The binder covers a mostly greasy patch on the target, where the leucine-rich faces of two helices meet the exposed edge of a short strand. Charged side chains, both acidic and basic, dot the rim. The target is a DUF5615 family PIN-like protein from Cyanophyceae, and the binder is a nanobody. Everything said here about structure and binding was computed; none of it was measured at the bench. Residues are numbered sequentially along each chain as shown.

Target sequence: MVWQEVCAEKRFFITLDLDFSDVRRFPPGTHPGILLLRSRNRSRQAVLEILTRVVNEQSLTALKGCLVVADEIQTRIRRPLQNP

Starting nanobody sequence: QVQLQESGGGLEQAGDSLRLSCAASGLTSDIFLDGWFRQAPGKEREFVAYIDENGDFTYYTNSVKGRFTISRDNAKNTVYLQMNSLKPEDTAVYYCARLDLDPIGRFLALDEYWGQGTQVTVSS

Computed backbone of the complex, before any changes:
């Protein structure tokens, strides 16, 4: 499965696929970190503006293992559980 | 892996201009953002500007809009920051950074690379 190969690379990932918001299927702490873009405007400009805002607000190191859901206005962060 | 090298820092007077350069080398994807950040003594590092691989997207922090211009020369794999109307609050170490976006299936993998920084000092 493509997802398993992605996790093996241990790299932070960006997607538009809303299925990855399901924390039961993709629990924070079990993947390298995901930015889920919920952009109504899908232009390259709009997507890059959201991306730059997210990475300016948080370092990629701080987002490791997190599910980050961002749109044009808001960023929401689901963090790994502290008791593995 | 990407290497970034900044140059062009120095001591300037308020109102002067200065151009910073960031030379990139190494393998990247075809999709990336290059940017400038700065860190003044005792302060957190702050974003200054971004430019994409084609120069079609630029984005600036509010405090530099109208004074700073980011640009690129793809033949030299180099990004520039033209800093006009310098102010003492522009004094900082300026860092070049690259956000590399690597398509893998339905995902973009994101990697971050940093230069070592160049000092800009603006006296009144």
């Amino acid at each position: 499965m493509v997802w398993q190969e992605v996790c093996a690379e241990k790299r932070f990932f960006i997607t538009l696929d809303l299925d990855f918001s399901d924390v039961r299927r993709f629990p924070p702490g079990t993947h390298p970190g995901i930015l889920l873009l919920r952009s109504r405007n899908r232009s390259r400009q709009a997507v890059l503006e959201i991306l730059t805002r997210v990475v300016n607000e948080q370092s990629l190191t701080a987002l490791k293992g997190c599910l980050v859901v961002a749109d044009e206005i808001q960023t929401r962060i689901r963090r790994p559980l502290q008791n593995p | 892996q990407v290497q970034l090298q900044e140059s062009g820092g120095g001591l300037e007077q308020a109102g002067d201009s200065l151009r910073l350069s960031c030379a990139a080398s190494g393998l990247t994807s075809d999709i990336f953002l290059d940017g400038w950040f700065r860190q003044a003594p005792g302060k957190e590092r702050e974003f200054v500007a971004y430019i994409d691989e084609n120069g079609d997207f630029t984005y600036y922090t509010n405090s530099v809009k109208g004074r700073f211009t980011i640009s690129r020369d793809n033949a030299k794999n180099t990004v520039y920051l033209q800093m006009n109307s310098l102010k003492p609050e522009d004094t900082a170490v300026y860092y070049c950074a690259r956000l590399d976006l690597d398509p893998i299936g339905r995902f973009l993998a994101l990697d971050e690379y940093w230069g070592q920084g160049t000092q800009v000092t603006v006296s009144s």

In the starting model, CDR3 did much of the work. The backbones of binder Leu108 and Leu110 hydrogen-bonded with those of target Ile14 and Phe12, extending the target's strand edge. Binder Phe107 sat among target Trp3, Val6, Phe13, Thr15 and Phe20, while binder Asp102 and Asp111 formed salt bridges with target Arg11. From CDR2, binder Phe57 covered the helix around target Leu48 and Thr52, Tyr50 hydrogen-bonded to target Asn56, and Asp52 and Glu53 paired with target Arg44. This design was the first template.

The first variant carried F57Y + I104L, and it showed a predicted loss, so the template stayed. In CDR2, Tyr57 gained a hydrogen bond to target Thr52 but gave up the old phenylalanine's contact with target Leu48. Residue 104, in CDR3, touched the target only lightly before and after. One likely reason is that the added hydroxyl suited the greasy ground near Leu48 poorly.

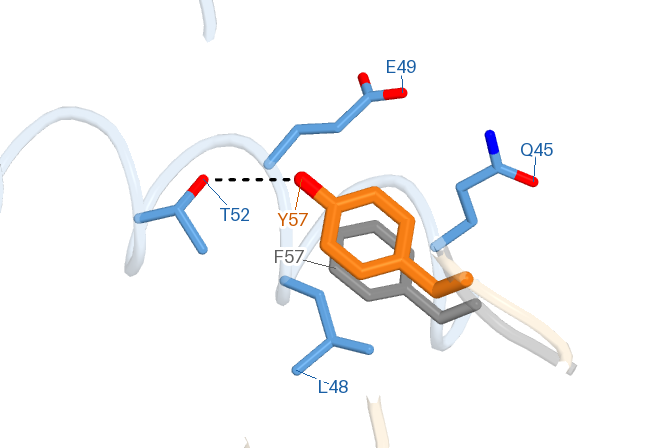
Close-up of F57Y, with the old side chain gray, the new one orange and target residues Gln45, Leu48, Glu49 and Thr52 blue. Dashes in these pictures mark polar contacts in a single prediction; the text counts only contacts that most of the models share.

Next came F57Y + L110E. It was predicted to diminish binding greatly, and the template was kept. Leu110 had rested on target Phe12, Ile14 and Leu60. The variant gave no dependable model of the complex, so its new contacts cannot be read. A charged glutamate in place of leucine in such greasy surroundings probably hurt, though F57Y was present too.

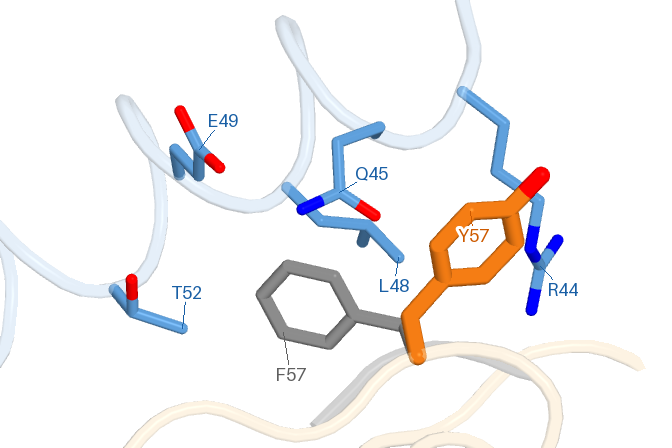
F57Y laid onto the earlier design's pose, beside target Arg44, Gln45, Leu48, Glu49 and Thr52.

The variant F107L + D111E, both in CDR3, was expected to help and became the new template. Leu107 kept the contacts with target Trp3, Phe13, Thr15 and Phe20 but lost the one with Val6. Glu111 still lay against target Arg11, without the salt bridge Asp111 had made. Nearby, the backbone of binder Arg106 hydrogen-bonded to target Thr15. The smaller leucine may have fitted this pocket more easily, but the two mutations were not separated.

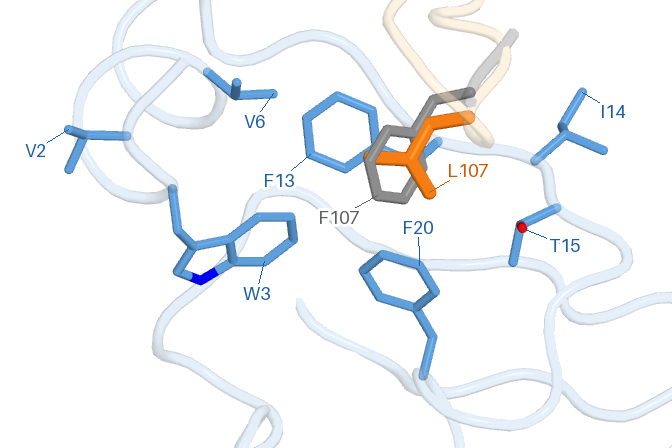
F107L near target Val2, Trp3, Val6, Phe13, Ile14, Thr15 and Phe20.

D102R + L107F put phenylalanine back at 107 and reversed the charge at 102. Binding was predicted to weaken, and the template did not change. Asp102 had held target Arg11 in a salt bridge; Arg102 paired with target Glu9 instead, leaving two positive charges close together at Arg11. That repulsion is a plausible cost. Phe107 regained target Val6 but lost Trp3, and the backbone hydrogen bond from binder Arg106 disappeared.

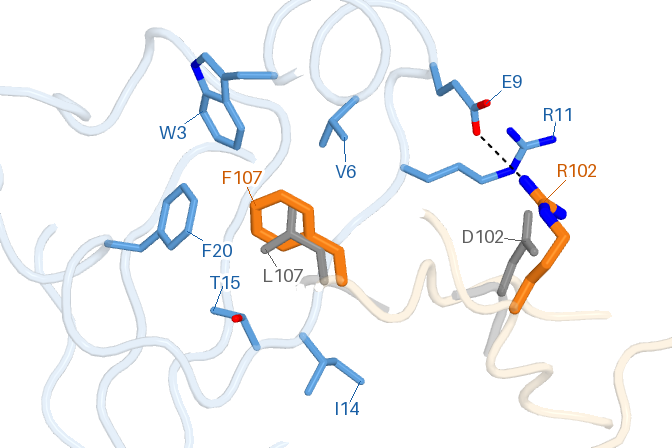
L107F and D102R near target Trp3, Val6, Glu9, Arg11, Ile14, Thr15 and Phe20.

With L99Y + A109Y, two tyrosines entered CDR3. The model gave a predicted gain, and this variant became the template. Leu99 had made only light contact with target Val55, which Tyr99 now covered. Ala109 had touched target Arg11 and Phe13; Tyr109 kept both and reached Glu9 as well. Larger aromatic surfaces probably filled space at the edge of the interface, though either tyrosine might account for most of the gain.

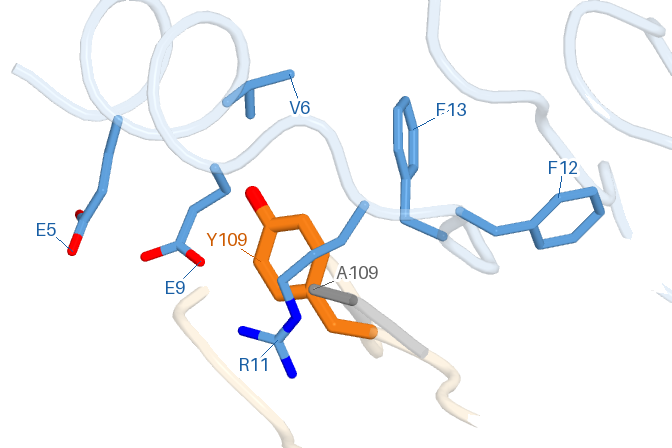
A109Y near target Glu5, Val6, Glu9, Arg11, Phe12 and Phe13.

D52Y + L107Y was expected to hurt binding badly, so the template remained. Asp52, in CDR2, lost its salt bridge with target Arg44, and Tyr52 lay on Leu48 instead. Tyr107 touched more of the target than Leu107 had, reaching Val2, Val6, Phe13, Thr15 and Phe20. Extra contact at 107 evidently did not make up for the rest. Losing the negative charge opposite Arg44 is one likely cost.

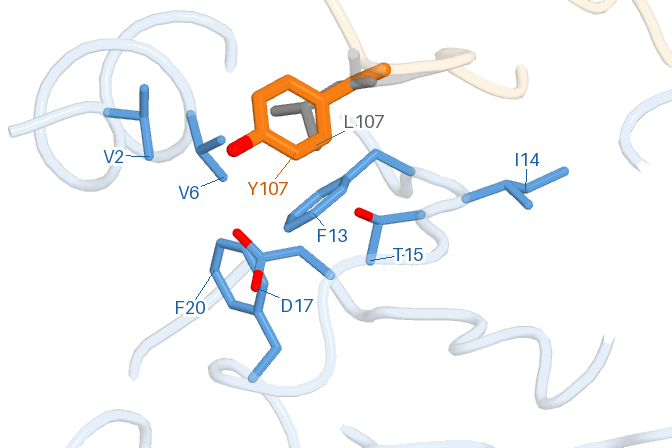
L107Y near target Val2, Val6, Phe13, Ile14, Thr15, Asp17 and Phe20.

The variant E53D + Y109A brought a predicted loss, and the template was retained. In CDR2, Asp53 preserved the salt bridge with target Arg44. At 109, alanine kept only the contact with target Arg11, dropping Glu9 and Phe13. Lost aromatic surface at 109 is the simpler explanation, although binder Tyr50 also lost its hydrogen bond to target Asn56.

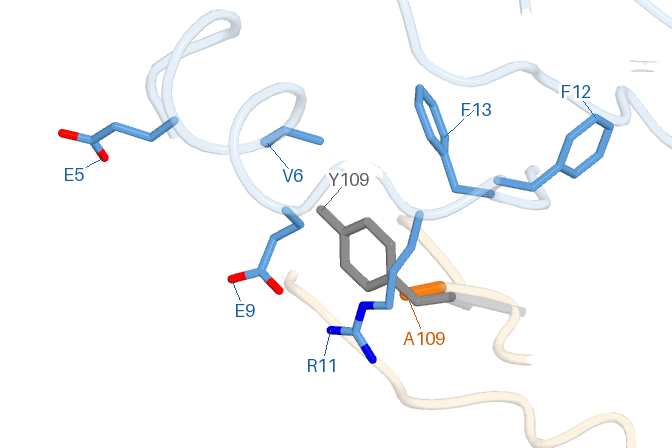
Y109A near target Glu5, Val6, Glu9, Arg11, Phe12 and Phe13.

L101V + E112Q followed, with a large predicted loss; the template carried on unchanged. Leu101, in CDR3, had rested on target Leu51, whereas the shorter Val101 missed it and only grazed Ile14. Gln112 still lay against target Leu60, as Glu112 had, but without the negative charge. The contact lost at 101 offers a partial reason; the size of the drop is not fully explained.

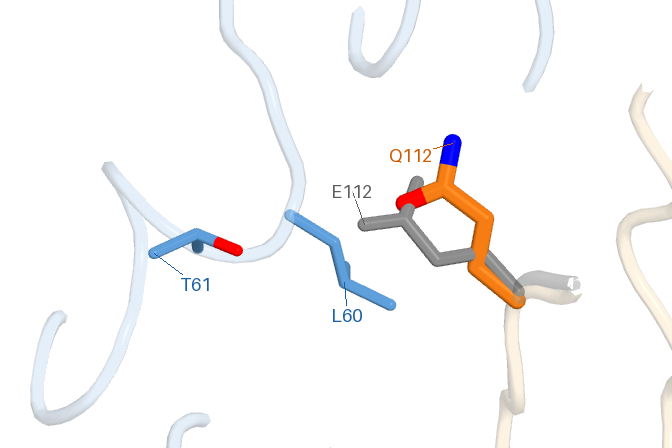
E112Q near target Leu60 and Thr61.

For Y50Q + I104P, binding was predicted to fall sharply, and the template held. Tyr50 had covered target Thr52 and Asn56 and hydrogen-bonded to Asn56. Gln50 kept only Thr52, with a hydrogen bond there. Pro104 lost even the slight contact Ile104 had made with target Arg11. Proline also restricts the backbone, which may have disturbed CDR3, but the model does not settle which mutation mattered more.

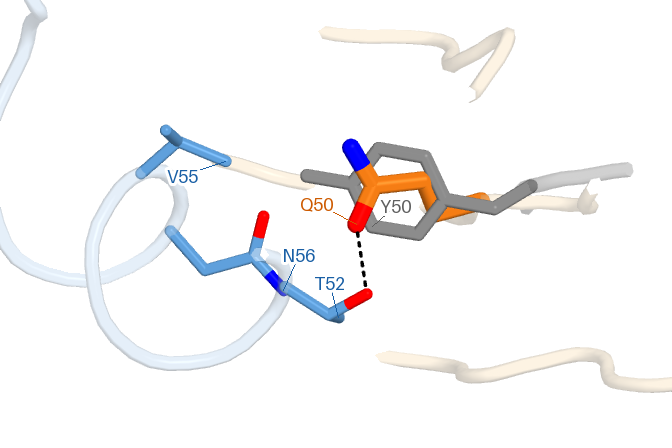
Y50Q near target Thr52, Val55 and Asn56.

Y50I + L101I left predicted binding about the same, and the template was not replaced. Ile50 rested on target Thr52 but lost both the packing and the hydrogen bond at Asn56. Ile101 made lighter contact with target Leu51 than Leu101 had. Binder Leu33, in CDR1, moved onto target Leu48 and Leu51, which may have offset those losses with greasy contact of its own.

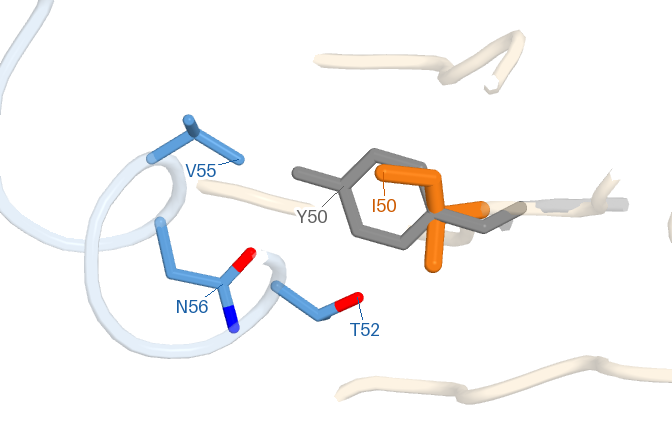
Y50I near target Thr52, Val55 and Asn56.

With D102K + Y109E, a large predicted loss appeared, and the template stayed in place. Lys102 had no steady contact with the target, so the salt bridge from Asp102 to Arg11 was gone. Glu109 formed its own salt bridge with Arg11 but sat close to target Glu9, another negative charge. Repulsion there, along with the lost aspartate, probably contributed.

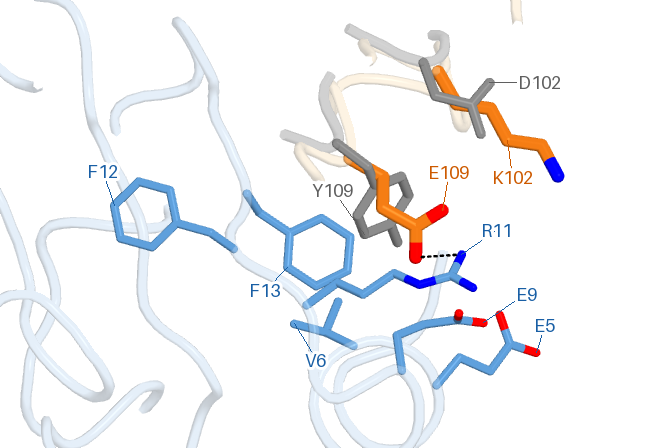
Y109E and D102K near target Glu5, Val6, Glu9, Arg11, Phe12 and Phe13.

The variant Y50W + Y109N was predicted to bind far less well, leaving the template as it was. Trp50 hydrogen-bonded to target Thr52 but lost Asn56. Asn109 kept target Arg11 and Phe13 but no longer reached Glu9. Binder Phe57 and Leu101 also gave up contacts. The bulk of tryptophan may have shifted its neighbours, while asparagine offered less surface than tyrosine.

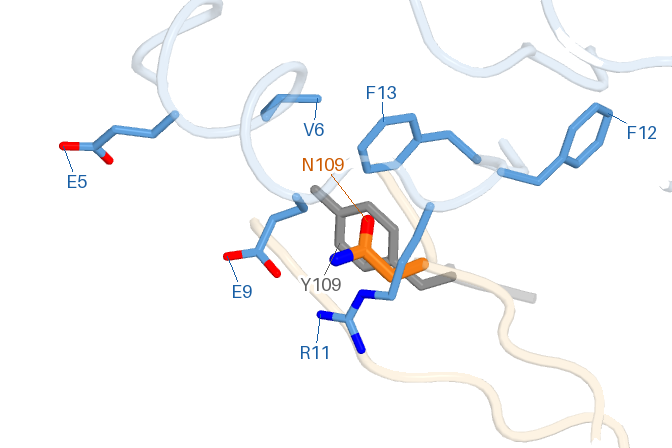
Y109N near target Glu5, Val6, Glu9, Arg11, Phe12 and Phe13.

Y109K + E112Y was also expected to hurt binding strongly, and the template persisted. Lys109 kept the contacts with target Glu9, Arg11 and Phe13 and added a salt bridge with Glu9. Tyr112 touched target Leu60 and Thr61 only lightly, where Glu112 had rested on Leu60. Binder Asp102 lost its salt bridge with Arg11. A lysine near that arginine brings like charges together, a possible reason the new salt bridge did not pay.

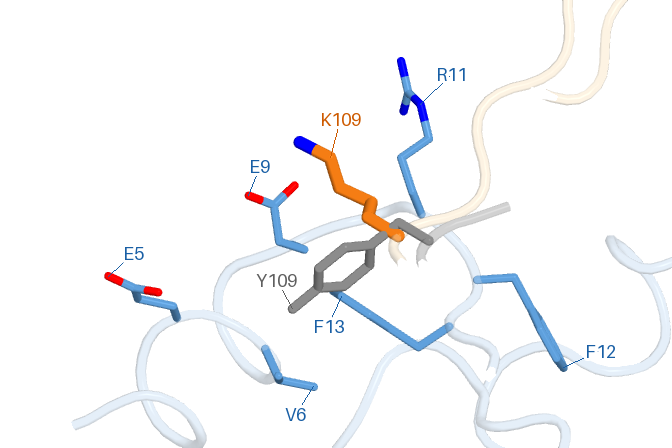
Y109K near target Glu5, Val6, Glu9, Arg11, Phe12 and Phe13.

D102K + Y109M showed another large predicted loss, so the template was unchanged. Lys102 again found no steady partner, and the salt bridge with target Arg11 vanished. Met109 still covered target Arg11 and Phe13 but not Glu9. Methionine is greasy yet not aromatic; the missing charge at 102 probably mattered too.

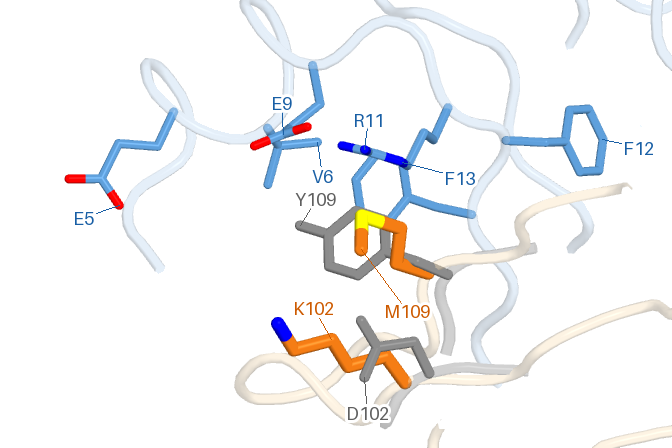
Y109M and D102K near target Glu5, Val6, Glu9, Arg11, Phe12 and Phe13.

Y99F + L108F was predicted to reduce binding, and the template was kept. Phe99 still lay on target Val55, and Phe108 retained both its packing on Ile14 and the backbone hydrogen bonding. The direct contacts therefore do not explain the result. Elsewhere, binder Tyr50 lost target Asn56 and Leu101 lost Leu51, perhaps because the bulkier Phe108 nudged the loop.

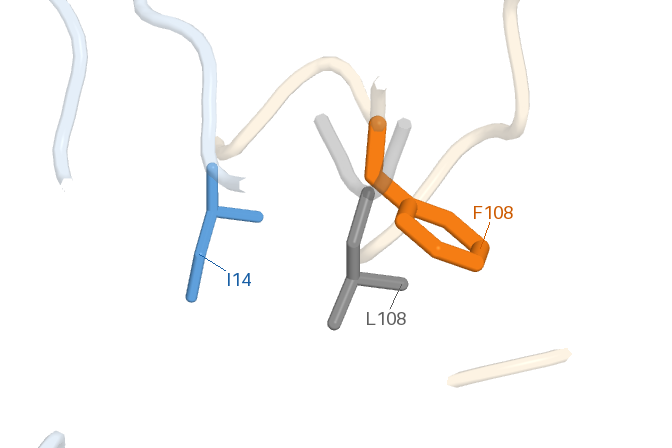
L108F near target Ile14.

L110I + E112D, in CDR3, was predicted to boost binding, and the variant became the template. Ile110 kept the backbone hydrogen bonding with target Phe12 and the contacts with Phe12, Leu51 and Leu60, and added Ile14. Asp112 stayed against Leu60, as Glu112 had. The branched isoleucine may have filled the greasy pocket slightly better, but the shorter acid changed alongside it.

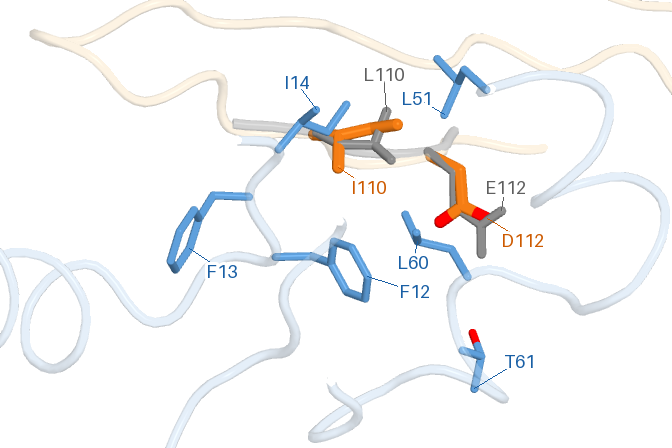
L110I and E112D near target Phe12, Phe13, Ile14, Leu51, Leu60 and Thr61.

That last template was the overall best, with a large predicted gain over the starting design. It carried F107L, D111E, L99Y, A109Y, L110I and E112D.

Final nanobody sequence: QVQLQESGGGLEQAGDSLRLSCAASGLTSDIFLDGWFRQAPGKEREFVAYIDENGDFTYYTNSVKGRFTISRDNAKNTVYLQMNSLKPEDTAVYYCARYDLDPIGRLLYIEDYWGQGTQVTVSS

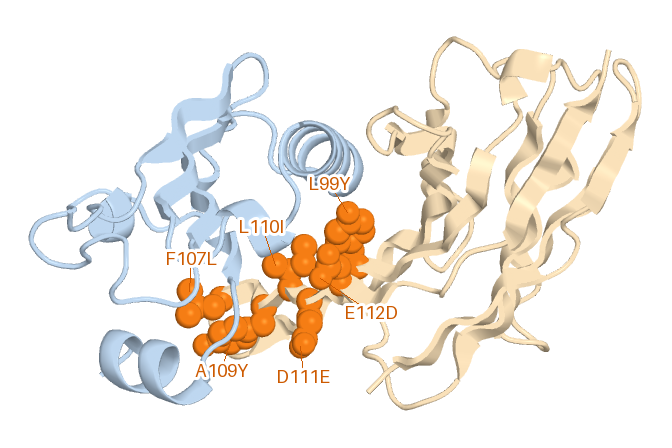
The whole final complex, with the target pale blue, the binder pale orange and the side chains that differ from the start shown as orange spheres.

The predictions favor a binder whose CDR3 pairs with the target's strand edge at Phe12 and Ile14 and buries greasy side chains beside it. Position 110 wants a branched aliphatic residue, leucine or better isoleucine, and a charge there should be avoided. At 107, leucine went with better results than phenylalanine or tyrosine, though never on its own. At 109, tyrosine over target Glu9, Arg11 and Phe13 looks best: alanine, asparagine, methionine, lysine and glutamate all came with losses, each alongside another mutation. Position 102 should stay aspartate to face Arg11, since both arginine and lysine accompanied losses. An acid at 112 also seems preferable to glutamine or tyrosine.

In CDR2, phenylalanine at 57 suits the helix near Leu48 better than tyrosine, and aspartate at 52 suits Arg44. Position 50 is less clear: isoleucine was tolerated, while glutamine and tryptophan appeared only in much weaker variants. At 101, leucine or isoleucine is the safer choice over valine. Added contacts or a new salt bridge did not guarantee a predicted gain, so the charges and greasy contacts already in place deserve protection first.